Student: The target is a DUF3303 domain-containing protein: MPTYIYFVLYKLKELSPEEEERARNEWEKITEEWPPEVRLIGVYDHAWGTEYNGIMVLESESMDSFTRFWKWFRDKVRWYVPETRTIIATKR
The starting binder is an antibody Fv: VH: QVQLVQSGAEVKKPGSSVKVSCKASGYNFISYPMHWVRQAPGQGLEWIGVINPNNGETAYNQKFKGRATITADKSTSTAYMELSSLRSEDTAVYYCARQPYLGFFKLYYVDVWGQGTLVTVSS VL: QIQLTQSPSSLSASVGDRVTITCSASSSVEYIYWYQQKPGKAPKAWIYKTSRLESGVPSRFSGSGSGTDYTLTISSLQPEDFATYYCQQYSNGPFTFGGGTKVEIK

This is the structural model for those sequences.
Amino acid sequence: MPTYIYFVLYKLKELSPEEEERARNEWEKITEEWPPEVRLIGVYDHAWGTEYNGIMVLESESMDSFTRFWKWFRDKVRWYVPETRTIIATKR
Amino acid sequence: QVQLVQSGAEVKKPGSSVKVSCKASGYNFISYPMHWVRQAPGQGLEWIGVINPNNGETAYNQKFKGRATITADKSTSTAYMELSSLRSEDTAVYYCARQPYLGFFKLYYVDVWGQGTLVTVSS
Amino acid sequence: QIQLTQSPSSLSASVGDRVTITCSASSSVEYIYWYQQKPGKAPKAWIYKTSRLESGVPSRFSGSGSGTDYTLTISSLQPEDFATYYCQQYSNGPFTFGGGTKVEIK
């Protein structure tokens, strides 16, 4: 079974200090509930050459697992991550 | 409650090595980078390096060129920092410290610190 | 590597005084972070992203600056503010810390 890798290009809303504190607290809960089938590889600043603010890289053994994860995850972060574009590859 | 508990004080001879442990609890260990910082007596803070426990990737302060090795054990939620070829100027309190967020926005600092481990290097 | 220079290295002030400490970077940085450290204890995160107070930090503290020049200000110094304050940055390269500013209460 191939491992799928997901390059999620994202845009961020500019946050007030209060909103940033909220997002940070929510992230702590997100990491506690994070499904083991989808692994966060890293988050990288900038996406030079594009209009996006950064790249989140994830992997899984199943696109179904990623699809379920993404529905759950997007609902939690959409209020400050208004736009994403996902590039999917197979990892050799 | 997020907590970082470090191993006890050590006395070492010049030329030897020391390995300091940092056991994390109260959060998802692999989801947050762990930094190591030292403080010589009466001096300021000096960054040693960082590990991302999720993938094992590390970065180091060039000052410690190959003398420092930072590792993590996911199964015990424990980070380690080993410093080799010890000199008297390596006498310091060594801290582990958690980076509080590795998500969409830039938070490149540390919020929770271990209690510190005194390493004394003397002949 | 970006070097951070704090000034002054130490100061004494009276309760109620306005205290300003500075952090100058050798080249432009995006953000400065501040830590408070009391004797015998680990540092505490104090101000993040230049001007944002960590949870539990009194509103008499503020941070400002851009480019190479940053400040931490205590509008009305209190006895519990006796500590050493460190600035820190991360850009392309390692975390670096300033040398610290020791604040003593007269």
How does it sit on the target?

Tutor: All structures and binding outcomes here are computed, not measured. Numbering is sequential along each chain. HC and LC mark the binder's heavy and light chains, and unmarked residues are the target's.

The HC CDR3 loop places HC Phe104 among target Tyr10, Leu12, Met56, Phe73, Val77 and Val81. HC Phe105 lies against Leu12, Leu15 and Tyr80, and HC Tyr101 against Trp27. HC Asn28 and HC Ser31 meet Thr31, while LC CDR2 forms salt bridges with Glu20 and Arg24.

Student: Is HC F104T with LC S55G something I'd regret ordering, binding-wise?

Tutor: Probably; predicted binding gets much worse. The mutant has no reliable placement, so its contacts are unknown. Threonine seems too small for the hydrophobic pocket around HC Phe104, though the loss of LC Ser55, which grazes Glu21, may also matter.

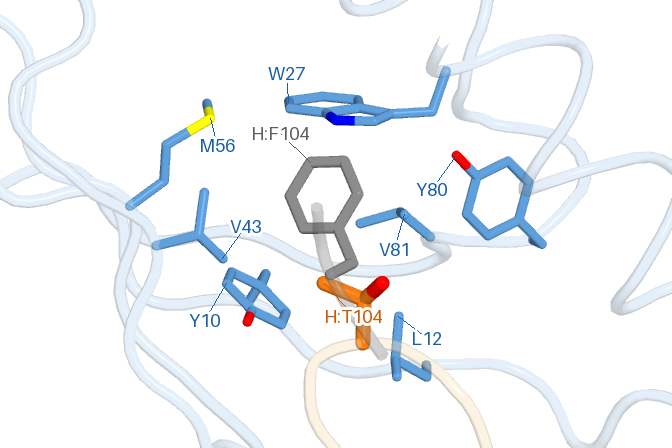
HC F104T near target Tyr10, Leu12 and Met56, with the old side chain gray, the new one orange and target residues blue. These views use one predicted model apiece and draw its polar contacts as dashes; the discussion ignores those that don't recur across predictions.

Student: Tell me whether HC F104Y with LC Y48F affects binding.

Tutor: It seems to: predicted binding weakens sharply, again without a trustworthy structure. One swap adds a hydroxyl that may be costly to bury in the pocket. The other removes one from a framework residue near Pro17, Glu20 and Arg24. Either could be responsible.

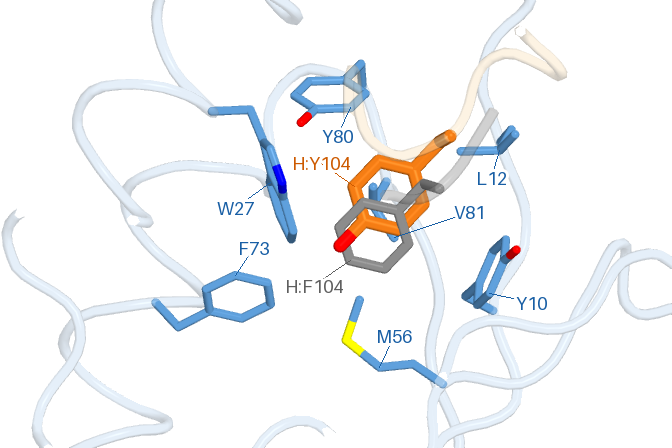
HC F104Y, laid onto the parent's pose, among target Tyr10, Leu12, Met56 and Phe73.

Student: Is binding lost with HC S31F and HC L107F?

Tutor: No, a large gain is predicted. In CDR1, HC Ser31 meets only Thr31, whereas phenylalanine also reaches Trp27, Trp34 and Leu40. HC Leu107 skims Arg24, while its replacement rests against Glu20. Burying more nonpolar surface plausibly outweighs a lost hydrogen bond from LC Arg52 to the Leu15 backbone. This mutant becomes the parent sequence.

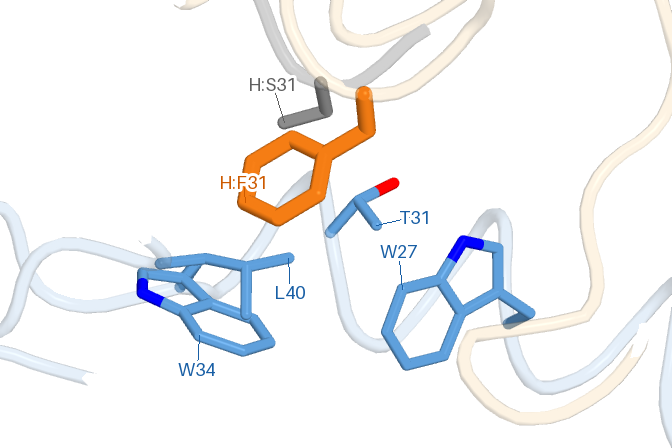
HC S31F beside target Trp27, Thr31, Trp34 and Leu40.

Student: Would I regret ordering HC G26R with HC F107K?

Tutor: Probably; modelled binding gets worse. HC Lys107 gives up the ring's contact with Glu20 and brings a positive charge near Arg24, which may repel it. HC Gly26 grazes Glu32, but arginine there finds no stable partner.

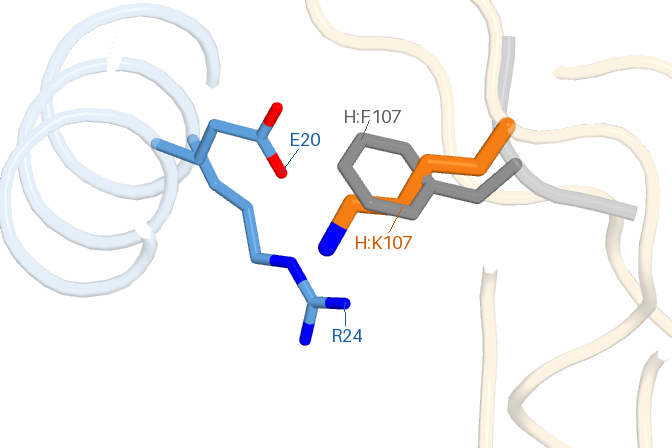
HC F107K near target Glu20 and Arg24.

Student: Tell me whether HC Y101M with HC Y108N affects binding.

Tutor: It doesn't appear to in the prediction. HC Tyr101 touches Trp27 and Val43 and hydrogen-bonds to Trp27 through its own backbone, while methionine only brushes Trp27. HC Asn108 loses an already faint contact with Asp45. Neither tyrosine looks essential, but the parent sequence stays.

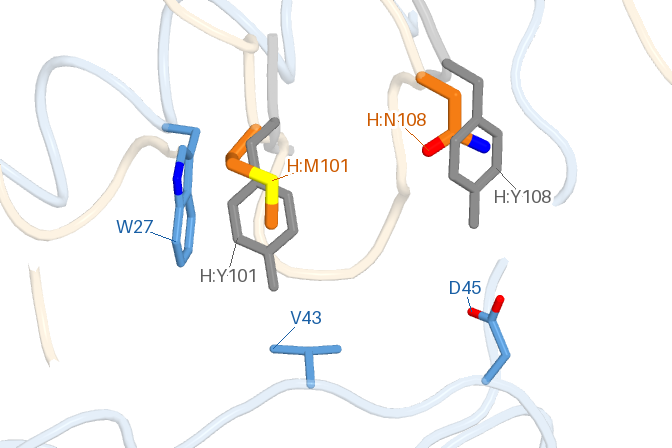
HC Y101M and HC Y108N with target Trp27, Val43 and Asp45.

Student: Is binding lost with HC R98Y and HC L102Y?

Tutor: No, it's predicted to be preserved. HC Tyr98 loses arginine's salt bridge to Glu28, and HC Tyr102 trades leucine's packing against Ala23 and Arg24 for a light touch on Trp27. HC Phe105 picks up Ala23 but releases Leu12. The contacts don't explain why these losses cost so little.

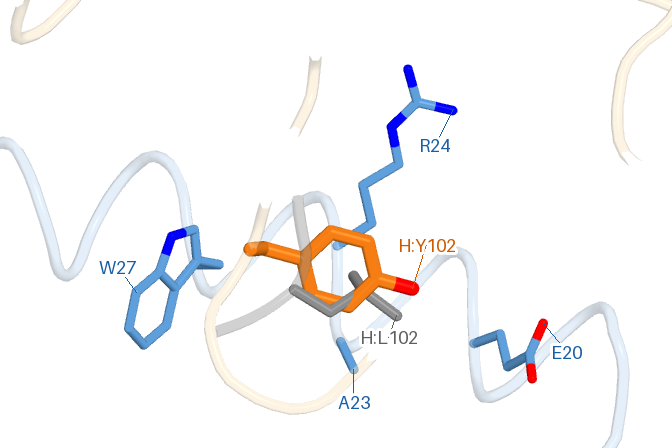
HC L102Y near target Ala23, Arg24 and Trp27.

Student: Is HC P100E with HC L102I an order I'd regret?

Tutor: Not really; computed binding is about unchanged. HC Glu100 keeps proline's contact with Arg24 and adds a salt bridge, and HC Ile102 adds Trp27 to Ala23 and Arg24. Meanwhile HC Tyr101 and HC Lys106 lose their hold on Val43, perhaps offsetting that. The mutant isn't carried forward.

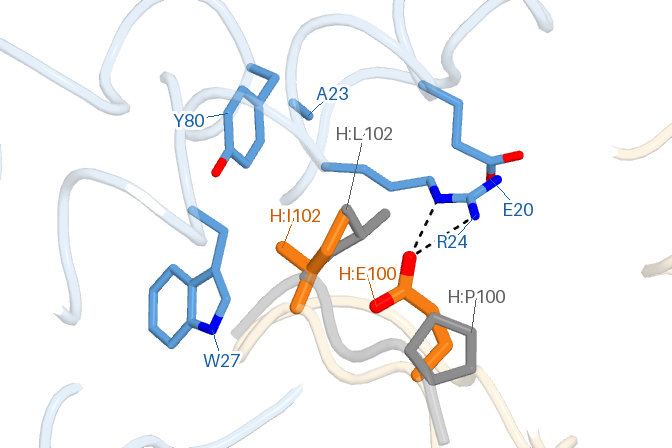
HC L102I and HC P100E with target Ala23, Arg24 and Trp27.

Student: Tell me whether HC Y101K with HC D111L affects binding.

Tutor: It seems to: predicted binding weakens. HC Lys101 retains the backbone hydrogen bond to Trp27 but loses the packing against Trp27 and Val43. HC position 111 only grazes Arg24 either way. Adding a positive charge and removing a negative one may suit the surroundings of Arg24 poorly.

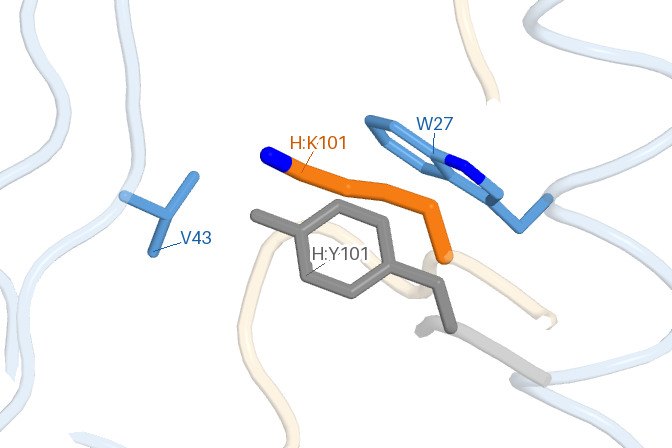
HC Y101K beside target Trp27 and Val43.

Student: Is binding lost with HC N28Y and HC Y108L?

Tutor: Yes, predicted binding declines steeply. HC Asn28 hydrogen-bonds to the Thr31 backbone, whereas tyrosine lies against Thr31 and Glu32 without that bond. HC Leu108 drops a marginal contact with Asp45. Since the mutant with asparagine at HC position 108 holds up, I suspect the missing hydrogen bond, though it isn't tested alone.

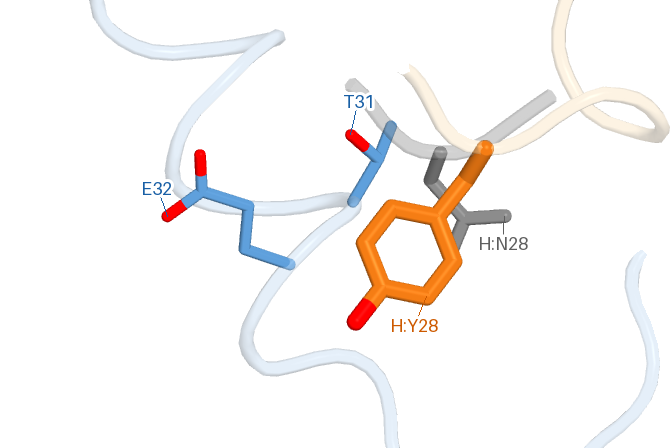
HC N28Y next to target Thr31 and Glu32.

Student: Would I regret ordering HC F31S with HC F107K?

Tutor: Probably; binding is expected to get much worse, and no dependable pose emerges. Both rings are gone, one from the patch around Trp34 and Leu40, the other from Glu20. The drop exceeds that of the other mutant carrying HC F107K, suggesting that HC Phe31 contributes.

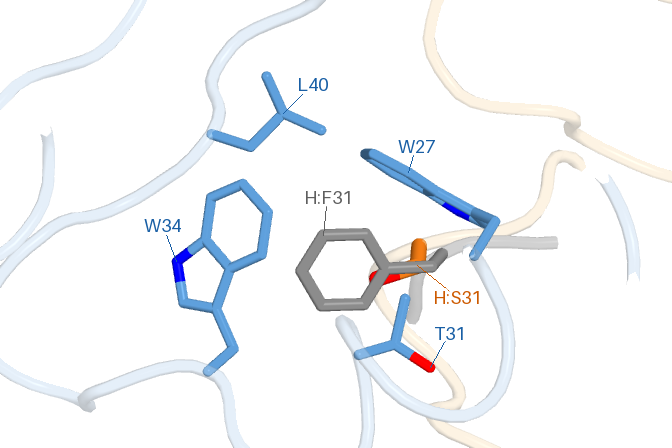
HC F31S with target Trp27, Thr31, Trp34 and Leu40.

Student: Tell me whether HC P100L with HC F104Y affects binding.

Tutor: It seems to: modelled binding weakens. Leucine meets Arg24 just as HC Pro100 does. HC Tyr104, however, keeps Tyr10 and Leu12 while losing Met56, Phe73, Val77, Tyr80 and Val81. Its hydroxyl probably stops the ring from settling into that greasy pocket.

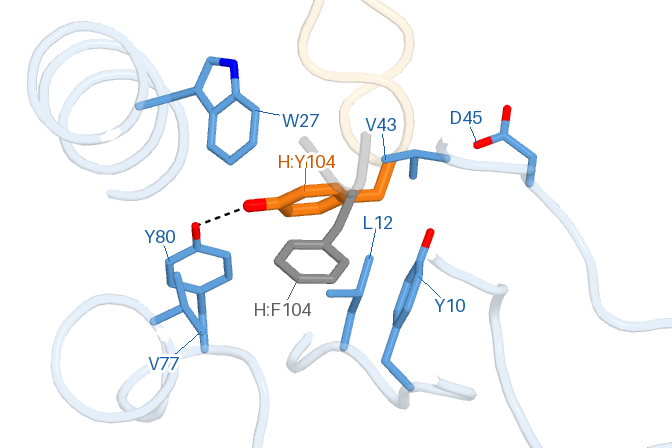
HC F104Y near target Tyr10, Leu12, Val77 and Tyr80.

Student: Is binding lost with HC F31R and HC K106F?

Tutor: Yes, a large decline is predicted. HC Arg31 still reaches Thr31 and Leu40 but leaves Trp27 and Trp34, which likely prefer a nonpolar ring. HC Phe106 leans on Val43 and Asp45 but lacks lysine's hydrogen bond to the Val43 backbone. Both swaps could hurt.

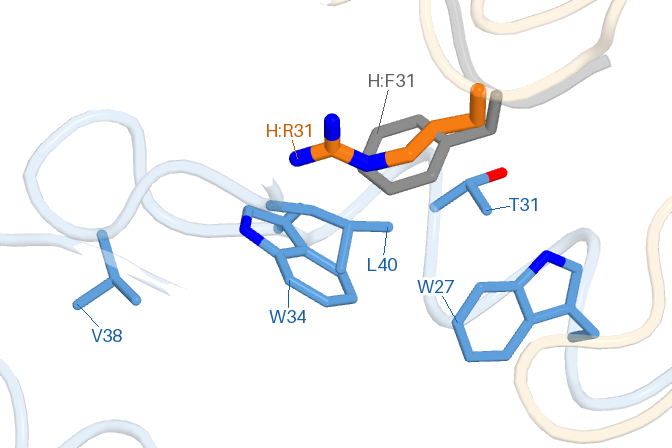
HC F31R among target Trp27, Thr31, Trp34 and Leu40.

Student: Is HC P100E with HC Y101L something I'd regret ordering?

Tutor: Not really; predicted binding stays about level. HC Glu100 again forms a salt bridge with Arg24, while HC Leu101 only skims Trp27 and HC Tyr32 loses it. Neither mutant with this bridge pulls ahead, perhaps because pairing charges means stripping water from them. The parent sequence stands.

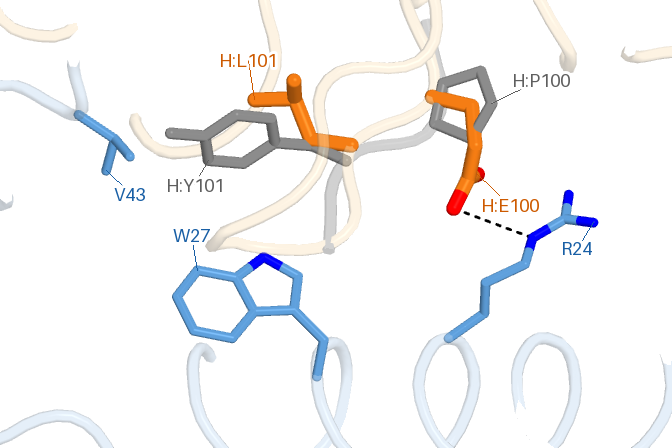
HC Y101L and HC P100E with target Arg24, Trp27 and Val43.

Student: Tell me whether HC Y32I with HC F104S affects binding.

Tutor: It seems to: computed binding weakens greatly. HC Ser104 hydrogen-bonds to Tyr10 but gives up all the ring's packing, and HC Ile32 loses tyrosine's contact with Trp27. A small polar group seems a poor exchange for a filled pocket.

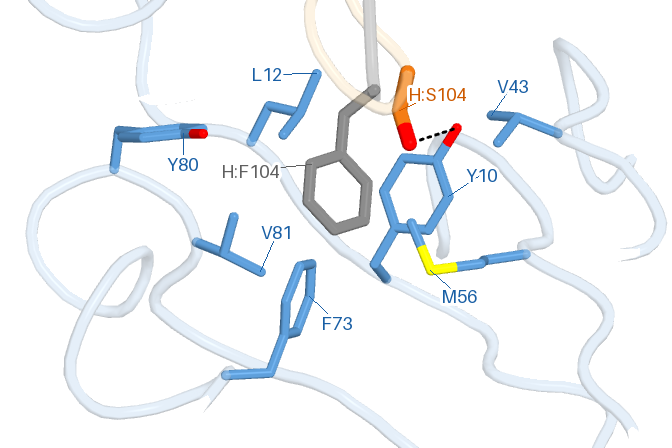
HC F104S among target Tyr10, Leu12, Met56 and Phe73.

Student: Is binding lost with HC L102I and HC G103A?

Tutor: No, the prediction is a gain. HC Ile102 keeps Ala23 and Arg24 and adds Trp27. HC Ala103 also presses against Trp27, which glycine hardly reaches. This snugger fit may outweigh HC Tyr32 leaving Trp27 and HC Tyr101 leaving Val43. Neither swap is tested alone, and both enter the parent sequence.

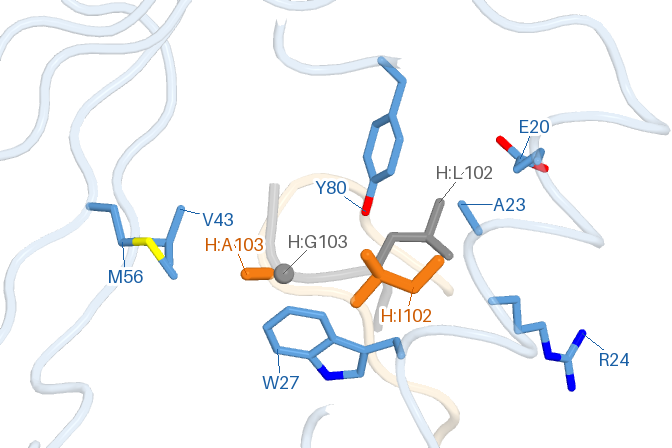
HC L102I and HC G103A near target Ala23, Arg24, Trp27 and Val43.

Student: Would I regret ordering HC P100W with LC R52Y?

Tutor: Probably; predicted binding gets worse. LC Tyr52 stays against Pro17 but cannot make arginine's salt bridge to Glu20. HC Trp100 still meets Arg24, yet HC Phe107 loses its packing there and HC Tyr101 its packing on Trp27. Lost charge pairing and crowding are both plausible causes.

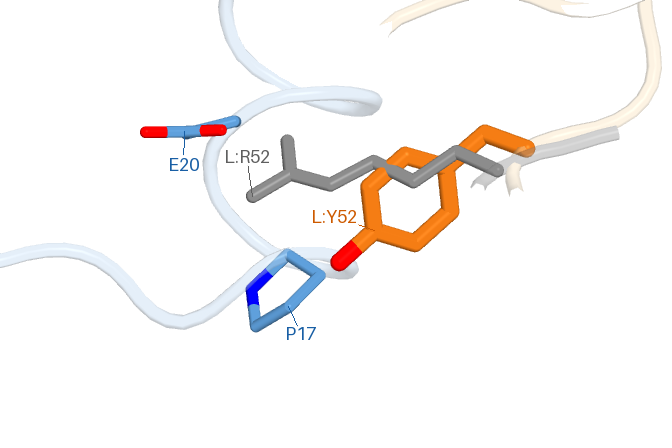
LC R52Y beside target Pro17 and Glu20.

Student: Tell me whether HC F31L with HC F104M affects binding.

Tutor: It seems to: modelled binding weakens a great deal. HC Leu31 retains Thr31, Trp34 and Leu40, and HC Met104 keeps much of the pocket, losing Val77 and Tyr80. Those modest changes don't fully explain the drop. Flat, rigid rings may fill these sites better than flexible aliphatic chains.

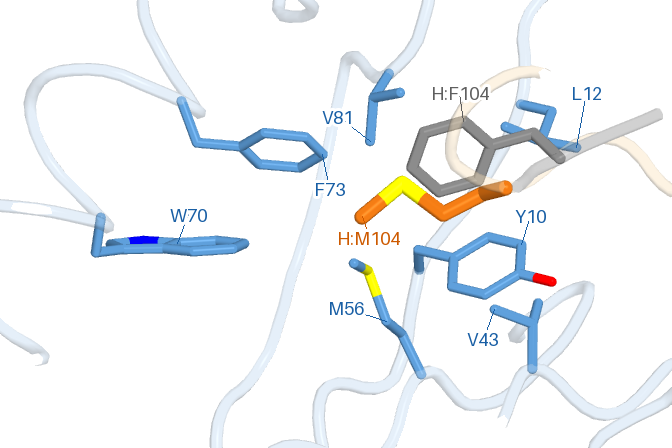
HC F104M among target Tyr10, Leu12, Met56, Phe73 and Val81.

Student: Is binding lost with HC Y101P and HC A103G?

Tutor: No, it's predicted to improve. HC Pro101 lies against Trp27 and Glu28, and the backbone hydrogen bond to Trp27 passes from HC Tyr101 to HC Ile102, which also gains Val43 and leaves Ala23. The restored HC Gly103 touches Trp27 more lightly than alanine, and HC Arg98 loses its bridge to Glu28. Proline may stiffen the loop in a shape that glycine accommodates. Both swaps are kept.

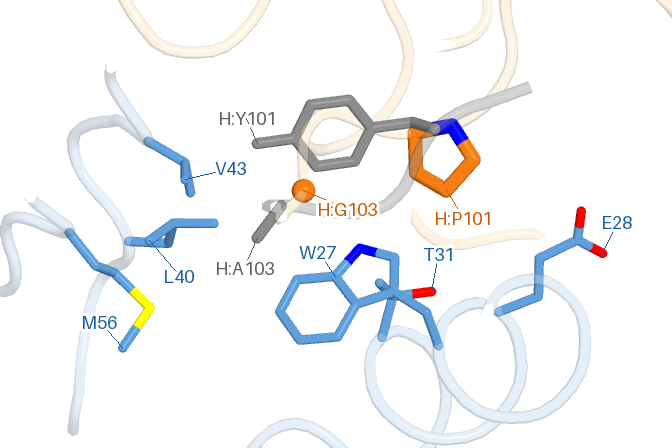
HC Y101P and HC A103G with target Trp27, Glu28 and Val43.

Student: Which design ranks highest overall?

Tutor: That mutant does, with this sequence: VH: QVQLVQSGAEVKKPGSSVKVSCKASGYNFIFYPMHWVRQAPGQGLEWIGVINPNNGETAYNQKFKGRATITADKSTSTAYMELSSLRSEDTAVYYCARQPPIGFFKFYYVDVWGQGTLVTVSS VL: QIQLTQSPSSLSASVGDRVTITCSASSSVEYIYWYQQKPGKAPKAWIYKTSRLESGVPSRFSGSGSGTDYTLTISSLQPEDFATYYCQQYSNGPFTFGGGTKVEIK

It differs from the start by HC S31F, HC Y101P, HC L102I and HC L107F. Its predicted binding is far better, and its interface is modelled with confidence.

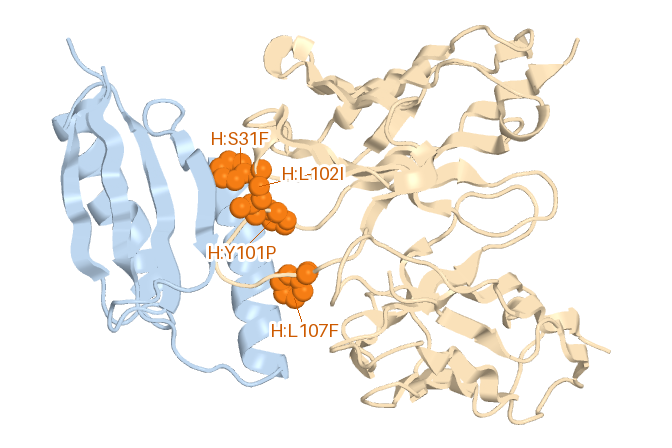
The whole final complex, with the target pale blue, the binder pale orange and side chains that differ from the start as orange spheres.

Student: So what does this target want from a binder?

Tutor: The predictions favor phenylalanine at two hydrophobic sites: HC position 104, in the pocket lined by Tyr10, Leu12, Met56, Phe73 and Val81, and HC position 31, against Thr31, Trp34 and Leu40. HC Phe105, never varied, covers Leu12, Leu15 and Tyr80. Along the helix from Glu20 to Glu28, they favor HC Pro101, HC Ile102 and HC Phe107, with glycine at HC position 103 in that combination.

Around this core, the best design has hydrogen bonds from HC Asn28, HC Asn54 and HC Lys106 to the target backbone, and positive LC Lys49 and LC Arg52 facing Glu20. HC Arg98 and HC Tyr108 appear more dispensable.

Because the swaps come in pairs, each position's role is an inference. Still, the predictions argue against small, polar or aliphatic replacements for the two anchoring rings, and even tyrosine at HC position 104. They also disfavor lysine at HC positions 101 and 107, and aromatic rings in place of the polar contacts of HC Asn28, HC Lys106 and LC Arg52.